# A nanobody against a bacterial response regulator

The nanobody covered a mostly helical surface on its target, a bacterial two-component system response regulator, where acidic side chains lay around a small hydrophobic patch. All structures here were computed, and each change in binding reflected a prediction model's assessment of the variant's interface, not a measurement.

Target sequence: MNPKIMIVDDDQKLCDLYRAVFTAQGYKVCVAQNGEEALTKVTEEKPDLVLLDIMMPNIHGLHILDIMKATPEVSNTKIIMLTALSDEQTKEKAMAYGATDFIVKSETTMGEVLERVQKALTRG

Starting nanobody: QVQLQESGGGLVQAGGSLRLSCKASGITLSKIINTWYRQAPGKERELVALILNERMKYTVDSVKGRFTISRDNVQNTVYLEMNNLKPEDTAVYYCNARDARRGLSYWGQGTQVTVSS

Computed backbone of the complex, before any changes:
């Protein structure tokens, strides 16, 4: 059975890129372009892992992380932050809230993102 | 036509309580995200609380333990119970409903909460 990845990012072009890449690797993929959509979809789609951006309109990705970890039906879902933000304070907060990993988009190749997703799913 | 109507604001002494209501018409709240925001004079609008359902509710750290969000799906109304109010809670409180599938966001006109010391 192929793992399902949810991609949460308001950048449509980036979502399209990740969908294409992860689908080619055999993953099932769903996309949410804002925090509200993500919260609705995570209970419906039950993804094995969420790639979650922080900087989104209305509901910040750290709030989404906090909400998901506080919601029993989805608290065990693995969440990797995938974001342009690189400051150590933001990373520390994300990890304290229960993120599985924290990836800075500009410092990480697509191959490295795939590797970290695979590692998170197999440590399971 | 979608309308959100906030009510329940007013003047209250520090330590007091208020219950805000947001009644919706033209949209059914039970399957969408509903949020409370607040805006103090000269400041940006900030998130206070949100609800999707009874198992997915959230309040920001500054009001955690003091404010509780809830929803009555029969009355199509979202509530914000505010306890142990502080002067820094003084703001206009806005109700928001977001139809994520249509990409549309609806705002109420706001209700003033003023907490005196």
């Amino acid at each position: 059975m192929n793992p399902k990845i949810m991609i949460v990012d308001d950048d449509q072009k980036l979502c399209d890129l990740y969908r294409a890449v992860f689908t080619a690797q055999g993953y099932k993929v769903c996309v949410a372009q804002n925090g509200e959509e993500a919260l609705t979809k995570v209970t419906e789609e039950k993804p094995d892992l969420v790639l979650l951006d922080i900087m989104m309109p209305n509901i910040h990705g750290l709030h989404i992380l906090d909400i998901m970890k506080a919601t029993p039906e989805v608290s065990n879902t693995k969440i990797i932050m995938l974001t342009a933000l690189s400051d150590e304070q933001t990373k520390e907060k994300a990890m304290a809230y229960g993120a599985t990993d924290f990836i800075v988009k500009s410092e990480t190749t697509m191959g490295e993102v795939l590797e970290r997703v695979q590692k998170a799913l197999t440590r399971g | 036509q979608v309308q959100l109507q906030e009510s329940g604001g007013g003047l209250v002494q520090a330590g007091g309580s208020l219950r805000l209501s947001c009644k919706a018409s033209g949209i059914t709240l039970s399957k969408i995200i509903n949020t409370w925001y607040r805006q103090a004079p000269g400041k940006e609008r900030e998130l206070v609380a949100l609800i999707l359902n009874e198992r997915m509710k959230y309040t920001v750290d500054s009001v955690k333990g003091r404010f509780t969000i809830s929803r009555d799906n029969v009355q199509n109304t979202v509530y914000l119970e505010m306890n142990n109010l502080k002067p820094e809670d003084t703001a206009v409180y806005y109700c928001n409903a977001r139809d994520a599938r249509r990409g549309l966001s609806y705002w109420g006109q706001g209700t003033q909460v003023t907490v005196s010391s």

Numbering is sequential along each chain and follows no antibody scheme. Every mutation was made in the nanobody, on the running best.

## The CDR2 and CDR3 contacts

The first mutation, Arg55Asn, replaced a CDR2 arginine that lay against target Glu73 and formed a salt bridge with it. The variant was a better predicted binder and became the running best. Asn55 only grazed target Thr71, Pro72 and Glu73, while binder Leu50 gained contact with target Leu39. That hydrophobic packing may have outweighed the salt bridge.

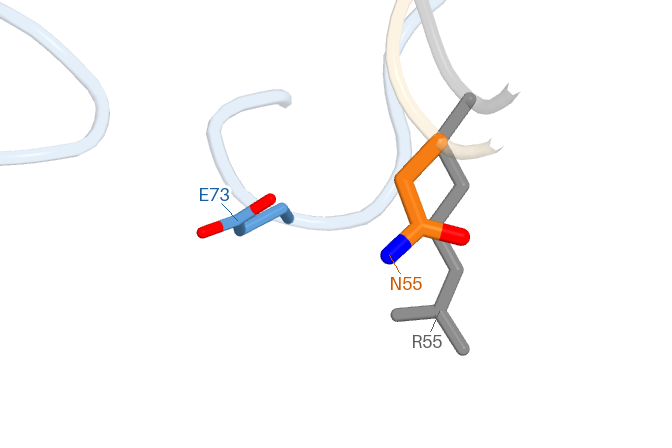
Arg55Asn beside target Glu73, with the old side chain gray, the new one orange and target residues blue. Each close-up shows one of several predicted models, with close polar atoms joined by dashes; a bond that most other predictions lack is treated as absent in the text.

Tyr58Glu and Arg98Lys came together. In CDR2, Tyr58 had hydrogen-bonded to target Asp66 and rested against it and Ile67; in CDR3, Arg98 had touched target Glu36. This was a far poorer predicted binder, with no reliable placement on the target. Glutamate near Asp66 could have been repelled, but neither mutation was tested alone.

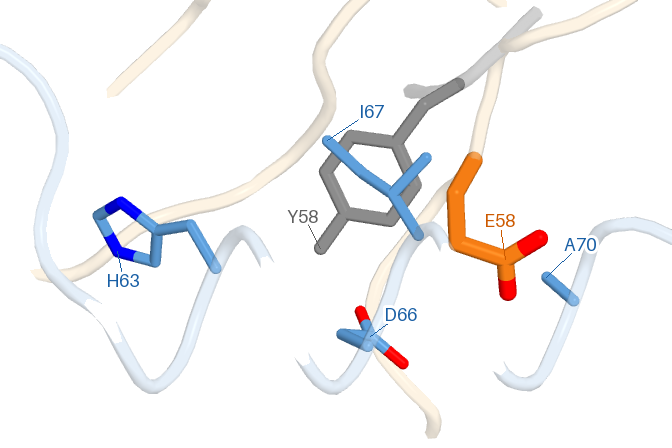
Tyr58Glu with target His63, Asp66, Ile67 and Ala70.

Next, Arg98Lys was paired with Leu52Ile, changing the arginine against target Glu36 and a CDR2 leucine that skimmed target Leu39, Thr40 and Thr43. The pair made a poorer predicted binder. Its position on the target was uncertain, so contacts could not explain the result.

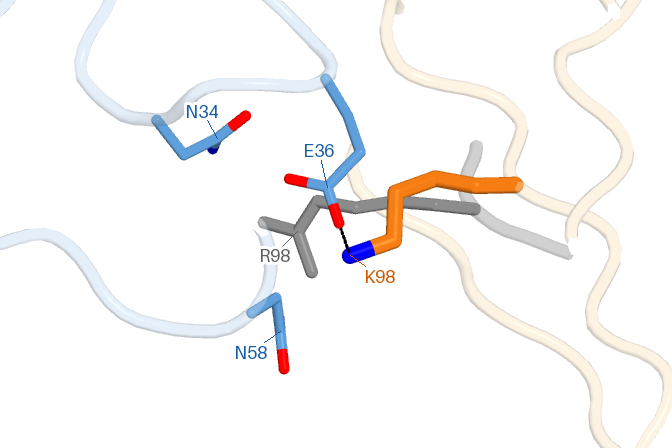
Arg98Lys with target Asn34, Glu36 and Asn58.

Arg98Asn alone put a short, neutral amide in place of the arginine against target Glu36. The result was a far better predicted binder, and the running best now carried Asn55 and Asn98. Asn98 still touched Glu36, while binder Leu50 lost contact with target Ile67. These contacts did not explain the gain, though a compact side chain may have fitted more easily.

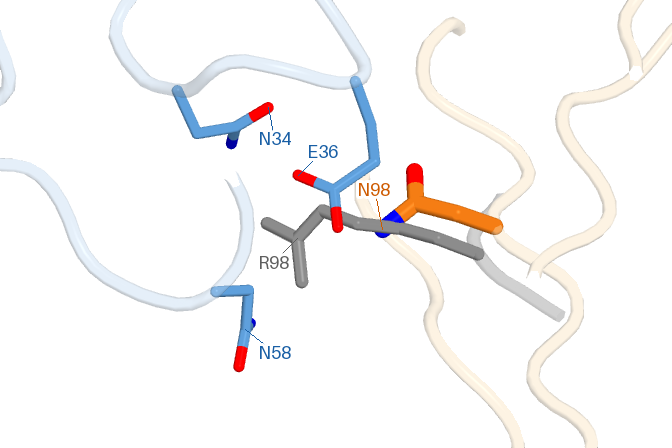
Arg98Asn with target Asn34, Glu36 and Asn58.

## Along the target helices bearing Glu36 and Asp66

Met56Leu and Tyr58Trp altered CDR2 together. Met56 had touched target Leu39, Ile67 and Thr71, while Tyr58 by now hydrogen-bonded to target His63 and Asp66 and lay against Asp66 and Ile67. A poorer predicted binder resulted. Leu56 kept Ile67 and Thr71 but missed Leu39. Trp58 touched His63, Asp66 and Ile67, hydrogen-bonding only to Asp66, and binder Leu47 picked up target Ile59. Either the lost Leu39 contact or the lost His63 bond could have mattered.

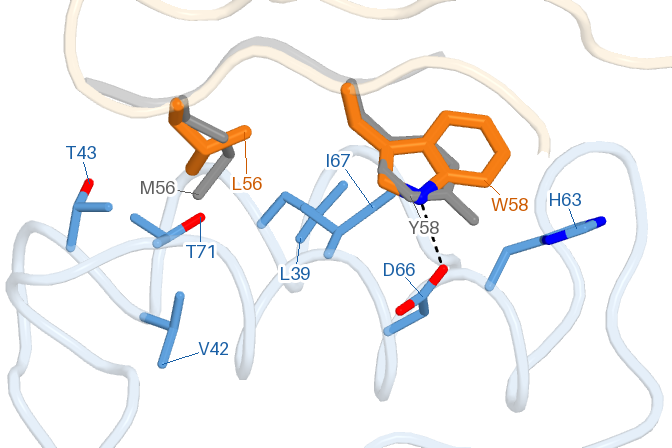
Tyr58Trp and Met56Leu with target Leu39, His63, Asp66, Ile67 and Thr71.

Tyr58Thr exchanged the ring that bonded through its hydroxyl to target His63 and Asp66 for a small alcohol. The variant was a much poorer predicted binder and had no dependable bound arrangement. Threonine was probably too short to reach those partners or cover target Ile67.

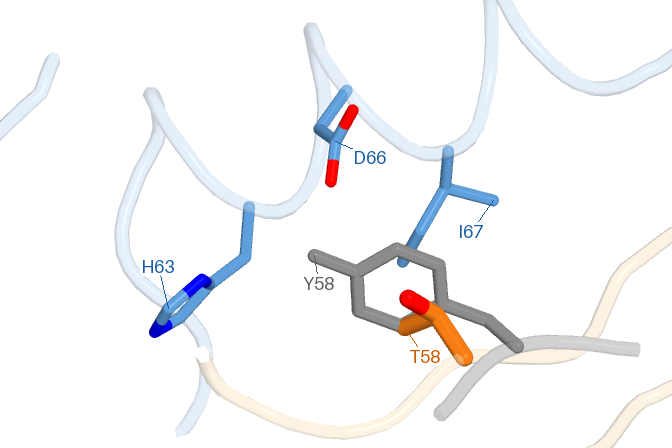
Tyr58Thr with target His63, Asp66 and Ile67.

Ile33Pro in CDR1 and Asn98Asp in CDR3 both replaced residues touching target Glu36. Together they gave a far poorer predicted binder, which could not be placed with confidence. Proline might have distorted the backbone, and aspartate might have been repelled by Glu36, but the effects could not be separated.

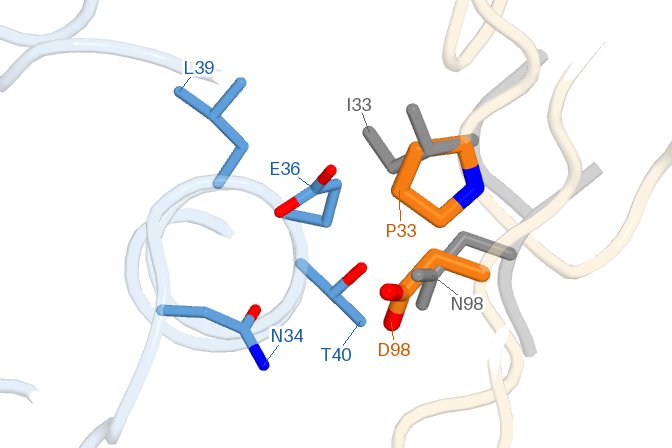
Ile33Pro and Asn98Asp with target Asn34, Glu36, Leu39 and Thr40.

Another variant combined Ile33Phe with Met56Val. The isoleucine had met target Glu36, and the methionine had spanned target Leu39, Ile67 and Thr71. It was a much poorer predicted binder. Phe33 reached target Glu36, Leu39 and Thr40, but Val56 only brushed Ile67 and Thr71, and binder Leu50 shifted from Leu39 to Ile67. Valine may have left the patch underfilled, or phenylalanine may have crowded it.

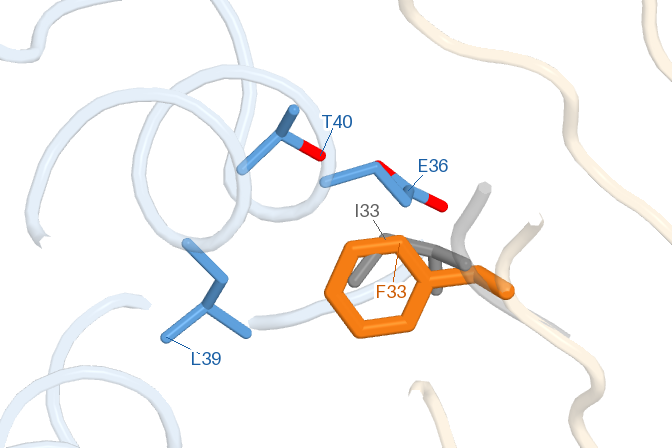
Ile33Phe with target Glu36, Leu39 and Thr40.

Tyr58Phe removed just the hydroxyl from the residue that hydrogen-bonded to target His63 and Asp66. That made the nanobody a poorer predicted binder. Phe58 rested against target His63, Asp66 and Ile67 without those bonds. Since threonine had cost more, both the ring and the hydroxyl it positioned probably contributed.

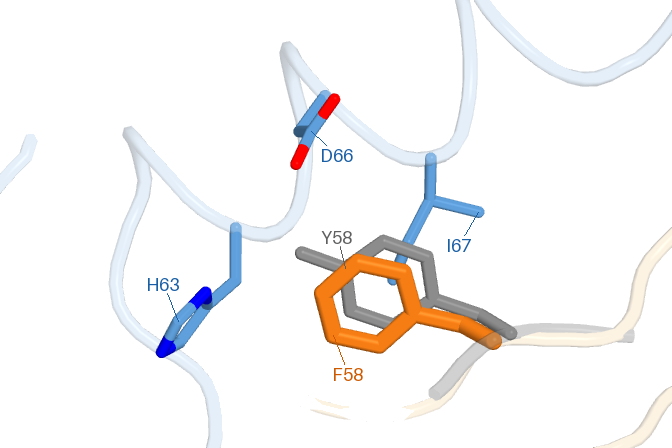
Tyr58Phe with target His63, Asp66 and Ile67.

## CDR2 over the hydrophobic patch and its rim

Leu52Thr put a smaller, polar residue where leucine had lightly touched target Leu39, Thr40 and Thr43. This variant was a far poorer predicted binder, and its binding mode was unresolved. Such light contacts did not account for so large a drop. Threonine, like the isoleucine tried earlier, branches next to the backbone, which may have disturbed the shape of CDR2.

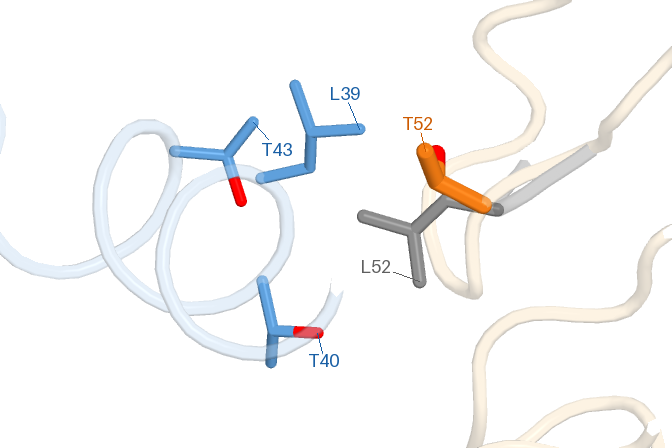
Leu52Thr laid onto the earlier design's pose, with target Leu39, Thr40 and Thr43.

Leu50Val shortened a side chain that sat against target Leu39. The outcome was a poorer predicted binder. Val50 touched target Ile67 instead, suggesting that it lacked the reach to meet Leu39.

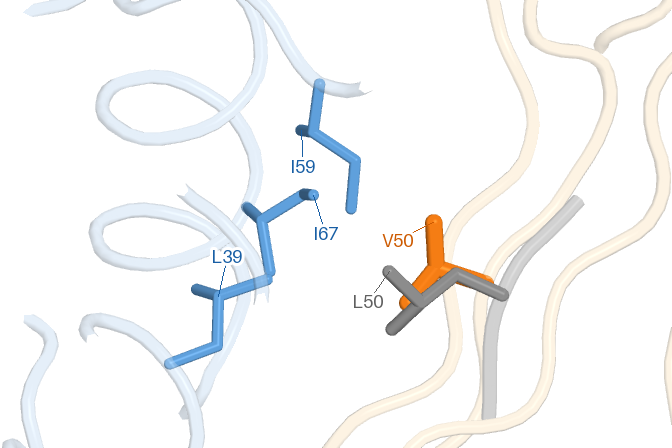
Leu50Val with target Leu39, Ile59 and Ile67.

Met56Leu was then tried alone, at the methionine lying across target Leu39, Ile67 and Thr71. It yielded a poorer predicted binder. Leu56 again kept Ile67 and Thr71 but lost Leu39, while binder Leu50 gained Ile67. Methionine's longer, flexible chain apparently spanned the patch better. This mutation could thus have explained the earlier loss alongside Tyr58Trp, leaving tryptophan's own effect unclear.

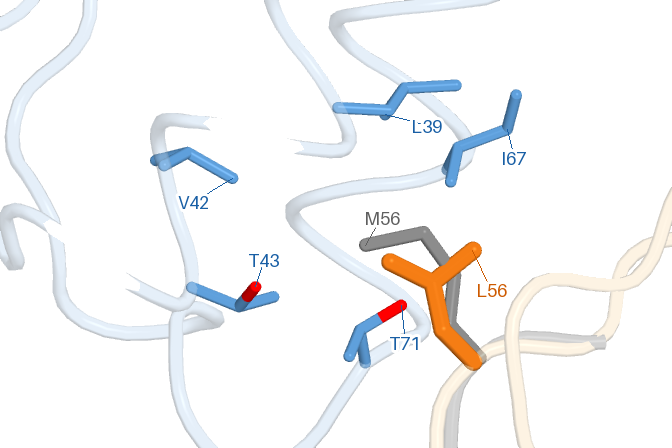
Met56Leu with target Leu39, Val42, Thr43, Ile67 and Thr71.

Leu50Phe introduced an aromatic ring where leucine had met target Leu39. The nanobody became a much poorer predicted binder, with no trustworthy pose to inspect. With valine also unfavorable, the position seemed to need leucine's size and shape as well as its hydrophobicity.

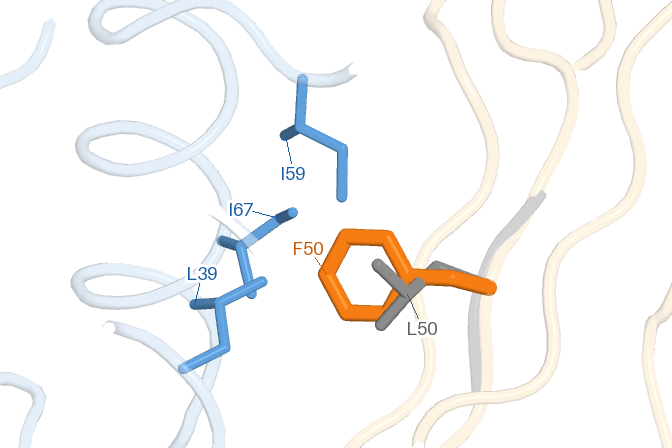
Leu50Phe laid onto the earlier design's pose, with target Leu39, Ile59 and Ile67.

Met56Trp placed an indole where methionine had contacted target Leu39, Ile67 and Thr71. Compared with the running best, it was a far poorer predicted binder. Trp56 kept those partners and added target Val42 and Thr43, so lost contacts were not the explanation. The rigid, bulky ring may have kept the surrounding interface from seating well.

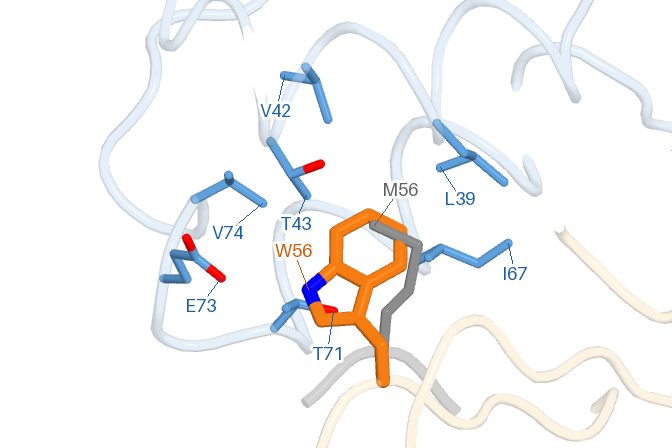
Met56Trp with target Leu39, Val42, Thr43, Ile67 and Thr71.

Leu52Tyr was combined with Asn55Arg, which restored the starting arginine. Leu52 had skimmed target Leu39, Thr40 and Thr43, and Asn55 had grazed target Thr71, Pro72 and Glu73. The variant was a better predicted binder and became the running best. Tyr52 settled against Thr40, and Arg55 regained its salt bridge with Glu73. Because removing that arginine had helped earlier, either tyrosine supplied the gain or arginine suited its new surroundings; no variant distinguished the two.

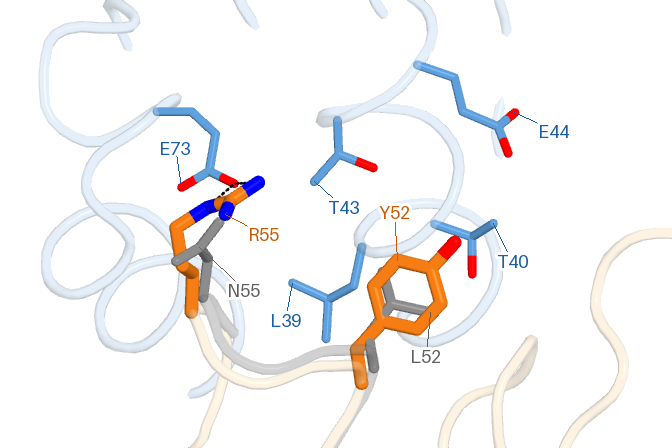
Asn55Arg and Leu52Tyr with target Leu39, Thr40, Thr43, Glu44 and Glu73.

## The whole interface

That last variant was the best overall. It differed from the start only by Leu52Tyr and Arg98Asn, yet was a far better predicted binder, with a confidently modelled interface.

Final nanobody: QVQLQESGGGLVQAGGSLRLSCKASGITLSKIINTWYRQAPGKERELVALIYNERMKYTVDSVKGRFTISRDNVQNTVYLEMNNLKPEDTAVYYCNANDARRGLSYWGQGTQVTVSS

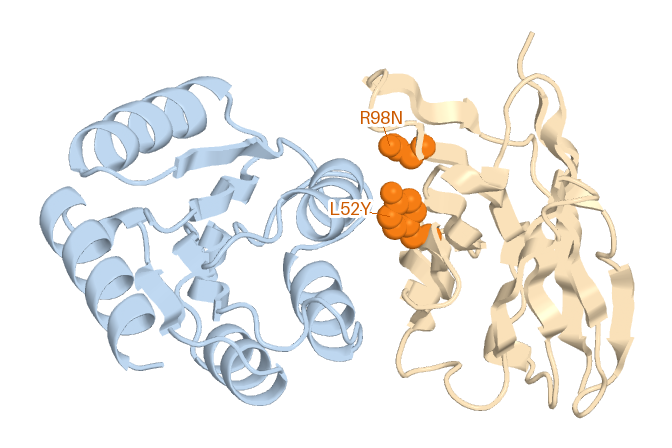
The final complex, with the target pale blue, the binder pale orange and side chains that differ from the start as orange spheres.

Several unmutated positions also made contact. In CDR3, Ala100 touched target Glu37 and Arg101 formed a salt bridge with target Glu44. Framework Tyr37 and Arg45 met target Asn58, and framework Leu47 and Val60 met target His63. Binder Asp61 remained near target Asp66, a possible repulsion that went untested.

For this target, the predictions favored a closely fitted CDR2: leucine at binder position 50 against target Leu39, slender methionine at 56 across target Leu39, Ile67 and Thr71, and tyrosine at 58 to cover target Ile67 and hydrogen-bond to His63 and Asp66. They preferred neutral asparagine to arginine at 98, despite the neighboring target Glu36, and favored binder Tyr52 and Arg55 as a pair. They disfavored shorter or bulkier replacements at 50 and 56, loss of the ring or hydroxyl at 58, and threonine at 52. Changes to binder Ile33, and lysine or aspartate at 98, fared poorly too, but were tested only alongside other mutations.